# A nanobody against a DUF2384 domain-containing protein

The surface covered by this nanobody was a largely helical face of a DUF2384 domain-containing protein from Gammaproteobacteria. It brought together the target's N-terminal segment, a central helix and the C-terminal helix, mixing hydrophobic and charged side chains.

Target sequence: MNNTNIISDYMNDTEFTPKKTEGALNVALNILDKWSLSDDEKHKILGLTQSSTAINVSDIASSASTELQFRLSIIIGLKGDLRAATSSNELMSNWLKRPLSNGETPLEVLSSDDYDKMLSLRARAKSLAW

Starting nanobody: QVQLVESGGGLVQAGGSLRLSCAASGLTSSNFLLGWFRQAPGKEREFVAAIVSSGRTNYADSVKGRFTISRDNSKNTQYLQMNSLKPEDTAVYYCAALLRSPGSPFTWYDYWGQGTQVTVSS

Backbone model:
């Protein structure tokens, strides 16, 4: 399911340039690496349909969709949410694999096309810092 | 400076209704995500409902069909209508706003209210 209407409303901002997207993609890839995610997992979380080949950041950023820009915002924000509760990348990675109340893991939510659940996931992660 | 102030909490019997309000001040953009979260004693804060500028909503499974989130952009206010309340809905309810940082659109500022107590007695 692709929910572009909520993305369009939320991401309605002309500041999403290829250069800023490239920077955000580099930051997000480093975050995903520290969470020990495989290349296949990274591709799914970024909404990329290709197999686990090396990600060409410049090419992806130059043609980045609003969907990709939203996913980058989610990844970067989620890292900050989780860092408020722990500095351990291992604990963050473990949280990504722990089922939520509905049986889905945060990793599965991030890999889906359900952008509303991605926003909800940020809210759930913030509760860990309490 | 952004401030969020919740109101409308209180004591209510099971099966009853309450309407929470969250008034926002200091917002300079209408393009932000609004939401409600709750925290019961001894539990982690959990997501309740969210609404984006288009009016699209999302709800936690535990409140779907009973709670309705809405927003009035002319007043910079969001509302959470809570119907068919149960004792397990007892919590401090917080409203939140997420705004993207100017110049760095992939970074969000998050703002939280101080909370309003909702108590549902059986």
């Amino acid at each position: 399911m692709n929910n572009t209407n909520i993305i369009s409303d939320y991401m309605n901002d002309t500041e999403f340039t290829p250069k800023k997207t490239e920077g955000a993609l580099n930051v997000a890839l480093n975050i995903l690496d520290k969470w020990s995610l495989s290349d296949d997992e990274k591709h799914k979380i970024l909404g990329l349909t290709q197999s686990s080949t090396a990600i060409n950041v410049s090419d992806i950023a130059s043609s980045a969709s609003t969907e990709l820009q939203f996913r980058l915002s989610i990844i970067i924000g989620l890292k900050g949410d989780l860092r408020a509760a722990t500095s351990s990348n291992e604990l963050m990675s473990n949280w990504l694999k722990r089922p939520l109340s509905n049986g889905e893991t945060p990793l599965e939510v991030l890999s889906s096309d359900d952008y509303d659940k991605m926003l909800s996931l940020r809210a759930r992660a913030k509760s860990l810092a309490w | 400076q952004v401030q969020l102030v919740e109101s409308g909490g209180g004591l209510v019997q099971a099966g009853g209704s309450l309407r929470l309000s969250c008034a926002a001040s200091g917002l300079t953009s209408s393009n932000f995500l609004l939401g409600w979260f709750r925290q019961a004693p001894g539990k982690e804060r959990e997501f309740v409902a969210a609404i984006v500028s288009s009016g699209r909503t999302n709800y936690a499974d535990s409140v779907k069909g009973r709670f309705t989130i809405s927003r009035d952009n002319s007043k910079n206010t969001q509302y959470l209508q809570m119907n068919s309340l149960k004792p397990e809905d007892t919590a401090v309810y917080y409203c939140a706003a997420l705004l993207r940082s100017p110049g760095s659109p992939f970074t969000w500022y998050d703002y939280w209210g101080q909370g309003t107590q909702v108590t549902v007695s059986s």

All structures were models, and every effect on binding was computed from their interfaces rather than measured. Numbering ran sequentially along each chain, not by an antibody scheme. Each variant mutated the nanobody and was compared with the template, the best design up to that point.

## 1. Positions 54, 98 and 103

The combination of p.Ser54Asn, p.Leu98Phe and p.Gly103Arg was predicted to weaken binding. In CDR2, Ser54 had hydrogen-bonded to target Asp9; in CDR3, Leu98 had only grazed the target and Gly103 had no stable partner. The variant could not be placed reliably, leaving the cause unresolved.

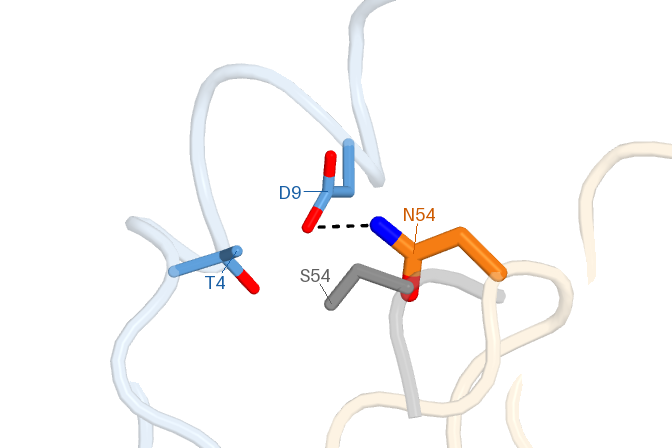
The p.Ser54Asn mutation near target Thr4 and Asp9, with the old side chain gray, the new one orange and target residues blue. Dashes in these pictures mark polar contacts in a single prediction; only those that persist from model to model count as bonds in the text.

## 2. Positions 33, 98 and 106

Predicted affinity fell sharply with p.Leu33Pro, p.Leu98Asn and p.Phe106Leu. Leu33 in CDR1 had rested against target Tyr10 and Leu119, and Phe106 in CDR3 against a broad patch including Phe16, Leu72 and Ser73. No dependable pose emerged, but reduced hydrophobic packing was a plausible cause.

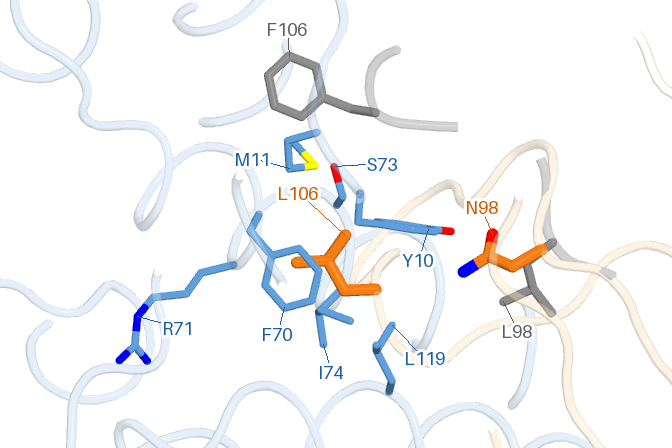
The p.Phe106Leu and p.Leu98Asn mutations, overlaid on the template pose, with target Tyr10, Ser73 and Leu119.

## 3. Positions 103, 105 and 110

Together, p.Gly103Leu, p.Pro105Phe and p.Asp110Glu were predicted to diminish binding greatly. Pro105 had touched target Glu15 and Phe16, while Asp110 had formed a salt bridge with Lys126. Removing the rigid proline might have reshaped CDR3, although the variant's placement was too uncertain to tell.

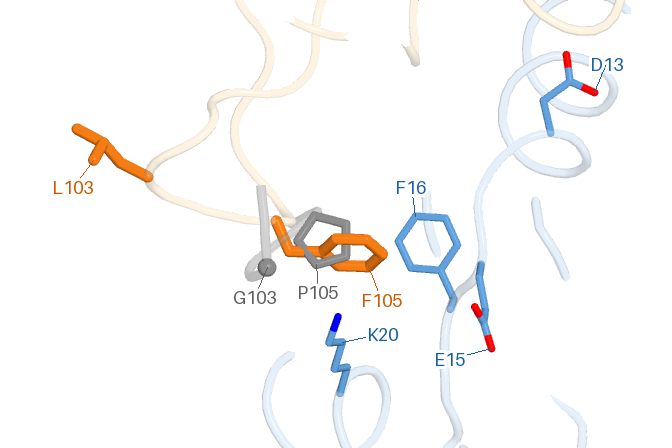
The p.Pro105Phe and p.Gly103Leu mutations with target Asp13, Glu15 and Phe16.

## 4. Positions 56, 100 and 108

A variant carrying p.Arg56Thr, p.Arg100Leu and p.Trp108Leu was predicted to weaken binding severely. Arg56 in CDR2 had been peripheral. In CDR3, Arg100 had paired with target Asp13, and Trp108 had lain against Tyr10, Leu119 and Arg122. With no trustworthy pose, these changes could not be disentangled.

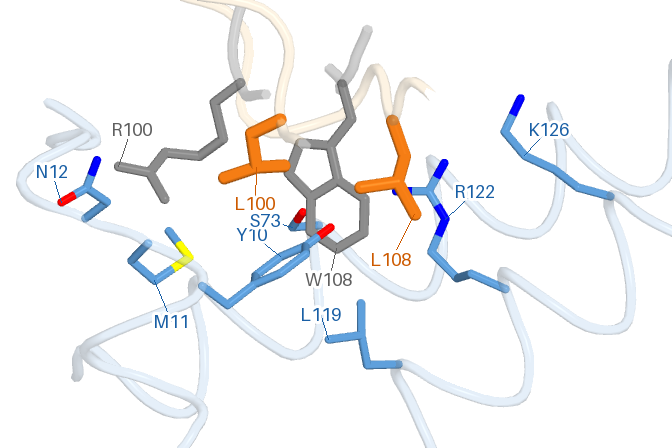
The p.Trp108Leu and p.Arg100Leu mutations with target Tyr10, Leu119 and Arg122.

## 5. Position 108

With p.Trp108Tyr alone, predicted affinity fell. Tyrosine offered a smaller ring with a polar hydroxyl, perhaps a poorer match for the partly hydrophobic site bounded by target Tyr10, Ile74 and Leu119. Its own contacts remained undetermined.

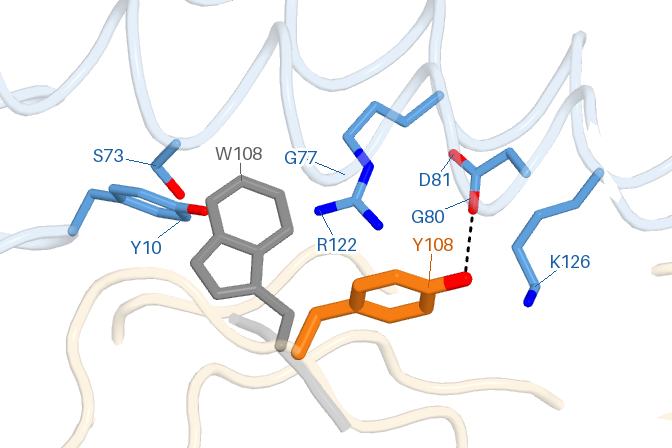
The p.Trp108Tyr mutation with target Tyr10, Ser73 and Arg122.

## 6. Positions 53, 57 and 104

Introducing p.Ser53Gly, p.Thr57Phe and p.Ser104Tyr was predicted to diminish binding markedly. Ser53 in CDR2 had brushed target Asp9, and the other residues had no consistent partners. These contacts did not explain the result, and the variant's pose was unresolved.

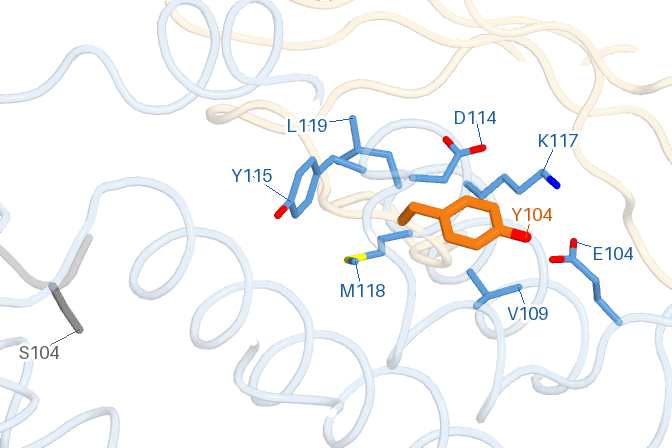
The p.Ser104Tyr mutation, overlaid on the template pose, with target Tyr115, Met118 and Leu119.

## 7. Position 100

On its own, p.Arg100Val made predicted affinity fall steeply. Arginine had packed against target Tyr10 and Met11, hydrogen-bonded to the Tyr10 backbone and formed a salt bridge with Asp13. The variant found no reliable pose, probably because a short, nonpolar side chain could not supply those polar links.

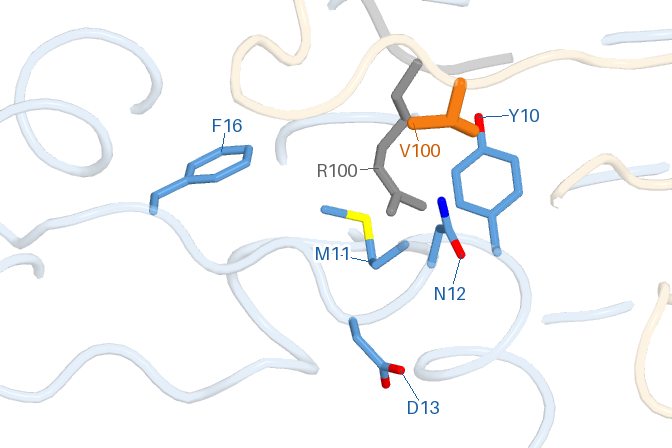
The p.Arg100Val mutation with target Tyr10, Met11 and Asp13.

## 8. Position 52

Predicted affinity was essentially unchanged by p.Val52Thr, and the template was retained. Valine in CDR2 had skimmed target Ile6 and Leu119; threonine packed against Ile6. Their similar size and branching probably made the exchange neutral.

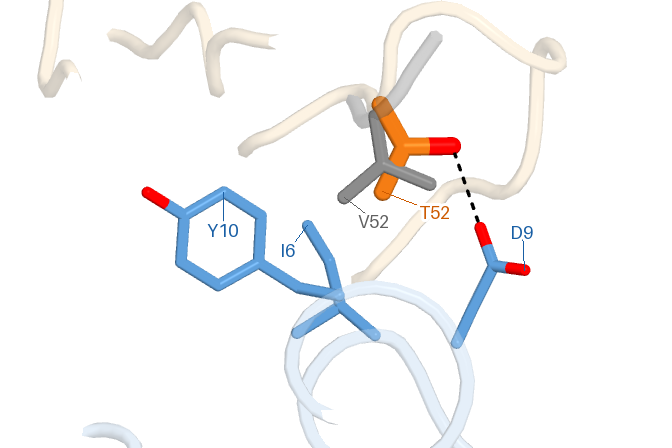
The p.Val52Thr mutation with target Ile6, Asp9 and Tyr10, the template overlaid on the new pose.

## 9. Positions 100, 103 and 106

The mutations p.Arg100His, p.Gly103Asn and p.Phe106Ser were predicted to weaken binding substantially. Histidine lacked arginine's reach and dependable charge for target Asp13, and serine lacked the ring that had covered Phe16 and Leu72. Either loss might have contributed, though no convincing complex was obtained.

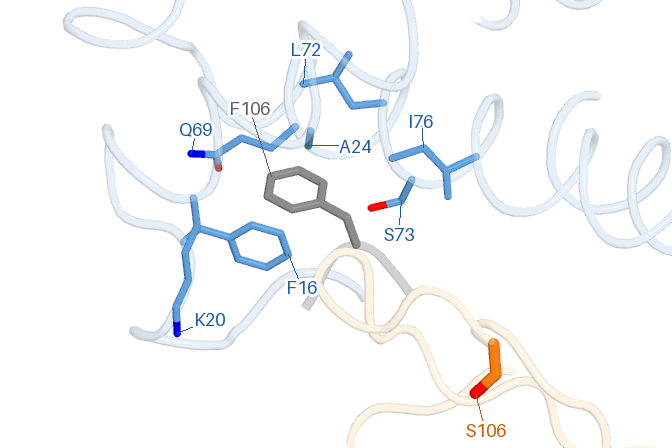
The p.Phe106Ser mutation, overlaid on the template pose, with target Phe16, Leu72 and Ser73.

## 10. Position 106

Predicted affinity fell heavily with p.Phe106Lys. The variant's position was uncertain, but a flexible, charged side chain seemed ill suited to replace a ring lying against target Phe16, Ala24 and Leu72, with Lys20 close by.

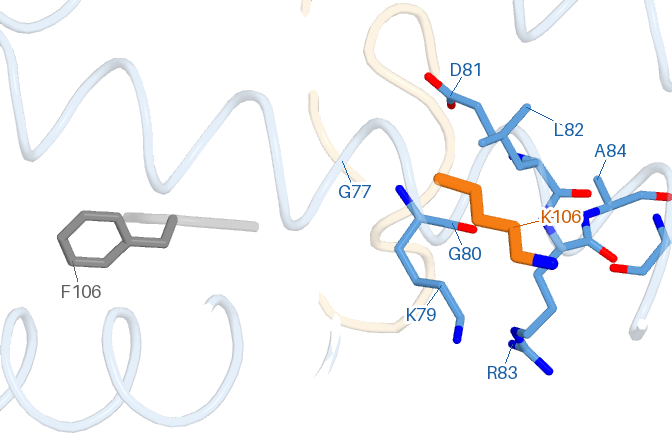
The p.Phe106Lys mutation with target Gly77, Lys79 and Asp81.

## 11. Positions 31, 56 and 108

Combining p.Asn31Lys, p.Arg56Thr and p.Trp108Leu was predicted to boost binding greatly, and this variant became the template. The nanobody shifted on the target. In CDR1, Lys31 gave up asparagine's hydrogen bonding to the target backbone at Asp9 and Tyr10, while Thr56 gained a hydrogen bond to Asp116. Leu108 still packed against target Tyr10 and Arg122, and its backbone bonded to Lys126. Phe106 moved off target Ala24, Gln69 and Leu72.

No mutation could be credited alone. Variant 4 had shared the changes at 56 and 108, so its decline plausibly reflected losing Arg100, although it also lacked Lys31.

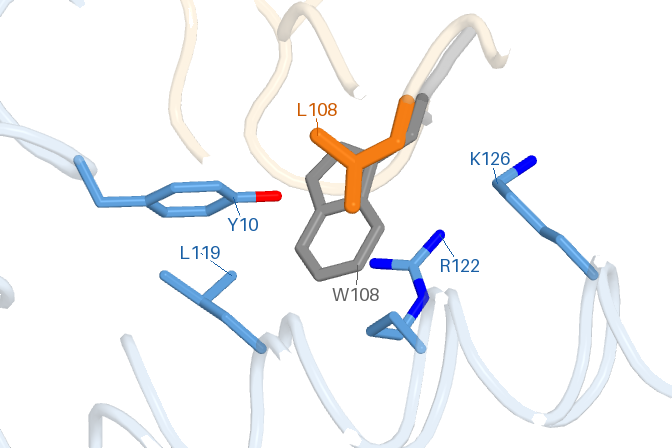
The p.Trp108Leu mutation with target Tyr10, Arg122 and Lys126, the previous template overlaid on the new pose.

## 12. Positions 52, 105 and 106

With p.Val52Ala, p.Pro105Gly and p.Phe106Trp, predicted affinity fell dramatically. In the shifted template, Val52 had touched target Asp116, Pro105 had nestled among Met11, Thr14, Phe16 and Ser73, and Phe106 had met Phe16, Ser73 and Ile76. A looser loop bearing a bulkier ring might have spoiled this fit, but the variant could not be positioned with confidence.

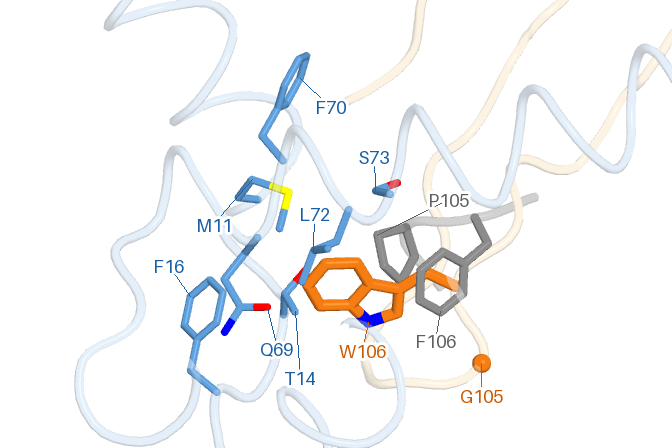
The p.Phe106Trp and p.Pro105Gly mutations with target Met11, Phe16 and Ser73.

## 13. Positions 52, 58 and 103

The set p.Val52Leu, p.Asn58Asp and p.Gly103Phe was predicted to strengthen binding and was carried forward. The longer Leu52 reached target Leu119 as well as Asp116. Asp58 kept asparagine's hydrogen bond to target Ser120 and added a salt bridge with Arg124. Phe103 lost glycine's backbone bond to target Asp13 and found no lasting partner. The CDR2 changes thus seemed the likelier contributors, though neither was isolated.

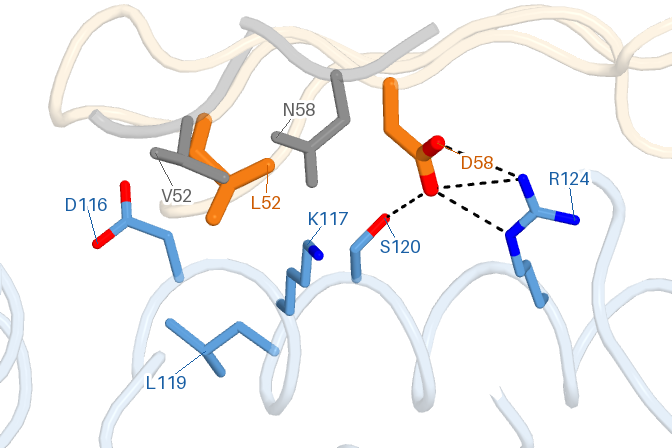
The p.Val52Leu and p.Asn58Asp mutations with target Leu119, Ser120 and Arg124.

## 14. Position 54

The mutation p.Ser54Lys left predicted affinity about level and was not kept. Serine had hydrogen-bonded to target Asp116; lysine instead lay along Asn5 and Ile6 and formed a salt bridge with Asp9. Trading one acidic partner for another apparently brought no net advantage.

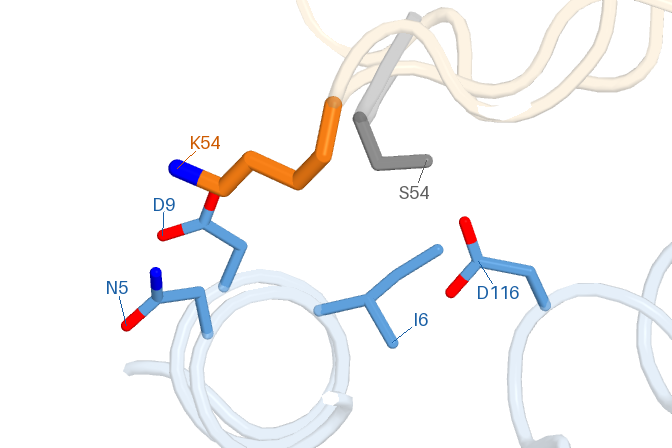
The p.Ser54Lys mutation with target Asn5, Ile6, Asp9 and Asp116.

## 15. Position 53

Predicted affinity rose with p.Ser53Trp, which joined the template. Where serine had only skirted target Ile6 and Asp9, tryptophan packed against both, reached Leu119 and hydrogen-bonded to Asp9. A large ring able to donate a hydrogen bond appeared to suit this hydrophobic patch with an acidic edge. Nanobody Lys31 also gained a salt bridge with Asp9, although Phe32 lost contact with target Tyr10.

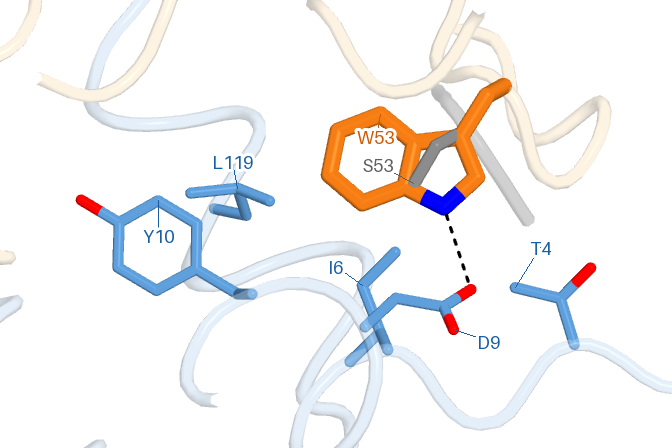
The p.Ser53Trp mutation with target Ile6, Asp9 and Leu119.

## 16. Positions 98, 106 and 107

Jointly, p.Leu98Ile, p.Phe106Pro and p.Thr107Trp were predicted to diminish binding, so the template stood. Ile98 preserved leucine's packing against target Ala123 and Lys126, and Trp107, like threonine, stayed marginal. Pro106 lost phenylalanine's contacts with target Phe16, Ser73 and Ile76 and its backbone bond to Arg122, the likeliest explanation for the decline.

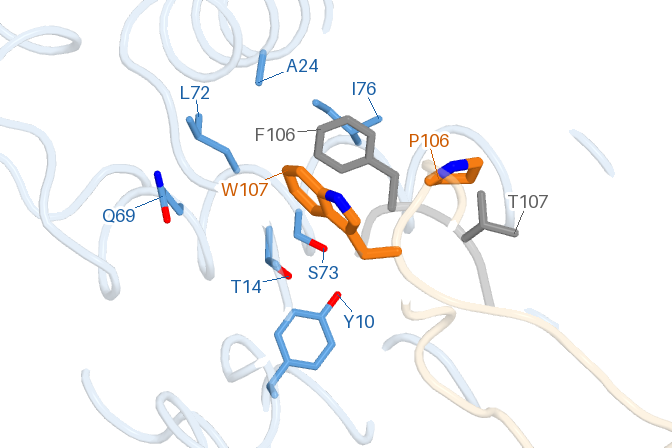
The p.Phe106Pro and p.Thr107Trp mutations with target Tyr10, Ser73 and Ile76.

## The resulting design and the target's preferences

The best design was variant 15, whose predicted affinity rose far above that of the starting nanobody, with a confidently modelled interface. It carried p.Asn31Lys, p.Val52Leu, p.Ser53Trp, p.Arg56Thr, p.Asn58Asp, p.Gly103Phe and p.Trp108Leu.

Final nanobody: QVQLVESGGGLVQAGGSLRLSCAASGLTSSKFLLGWFRQAPGKEREFVAAILWSGTTDYADSVKGRFTISRDNSKNTQYLQMNSLKPEDTAVYYCAALLRSPFSPFTLYDYWGQGTQVTVSS

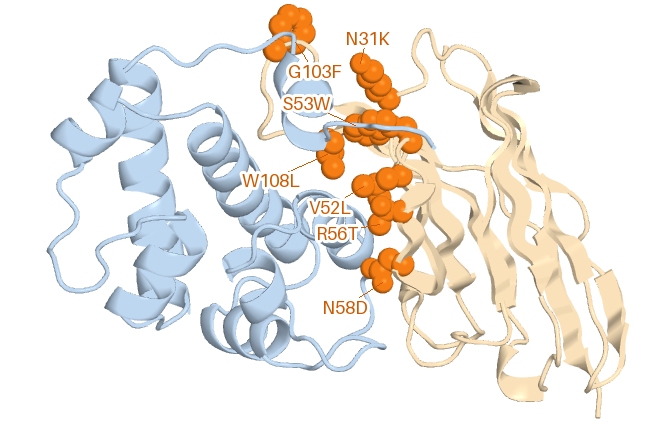
The final complex, with the target pale blue, the nanobody pale orange and side chains differing from the start as orange spheres.

In CDR3, the predictions favored a long, positive arginine at 100 beside target Tyr10 and Thr14, and proline at 105 and phenylalanine at 106 against Phe16 and Ser73. Leucine at 108 sufficed against Tyr10 and Arg122 in the shifted pose. In CDR2, they favored tryptophan at 53 and, less certainly, leucine at 52 over target Ile6 and Leu119.

Around these hydrophobic contacts, the preferred model matched polar partners: nanobody Lys31 with target Asp9, Ser54 and Thr56 with Asp116, Asp58 with Arg124, and Asp110 with Lys126. Framework residues Phe37, Arg45 and Phe47 held the target's C-terminal end.

The predictions argued against tyrosine at 108 in the starting pose, and most consistently against replacing Arg100 or Phe106: every variant that altered either was predicted to weaken binding.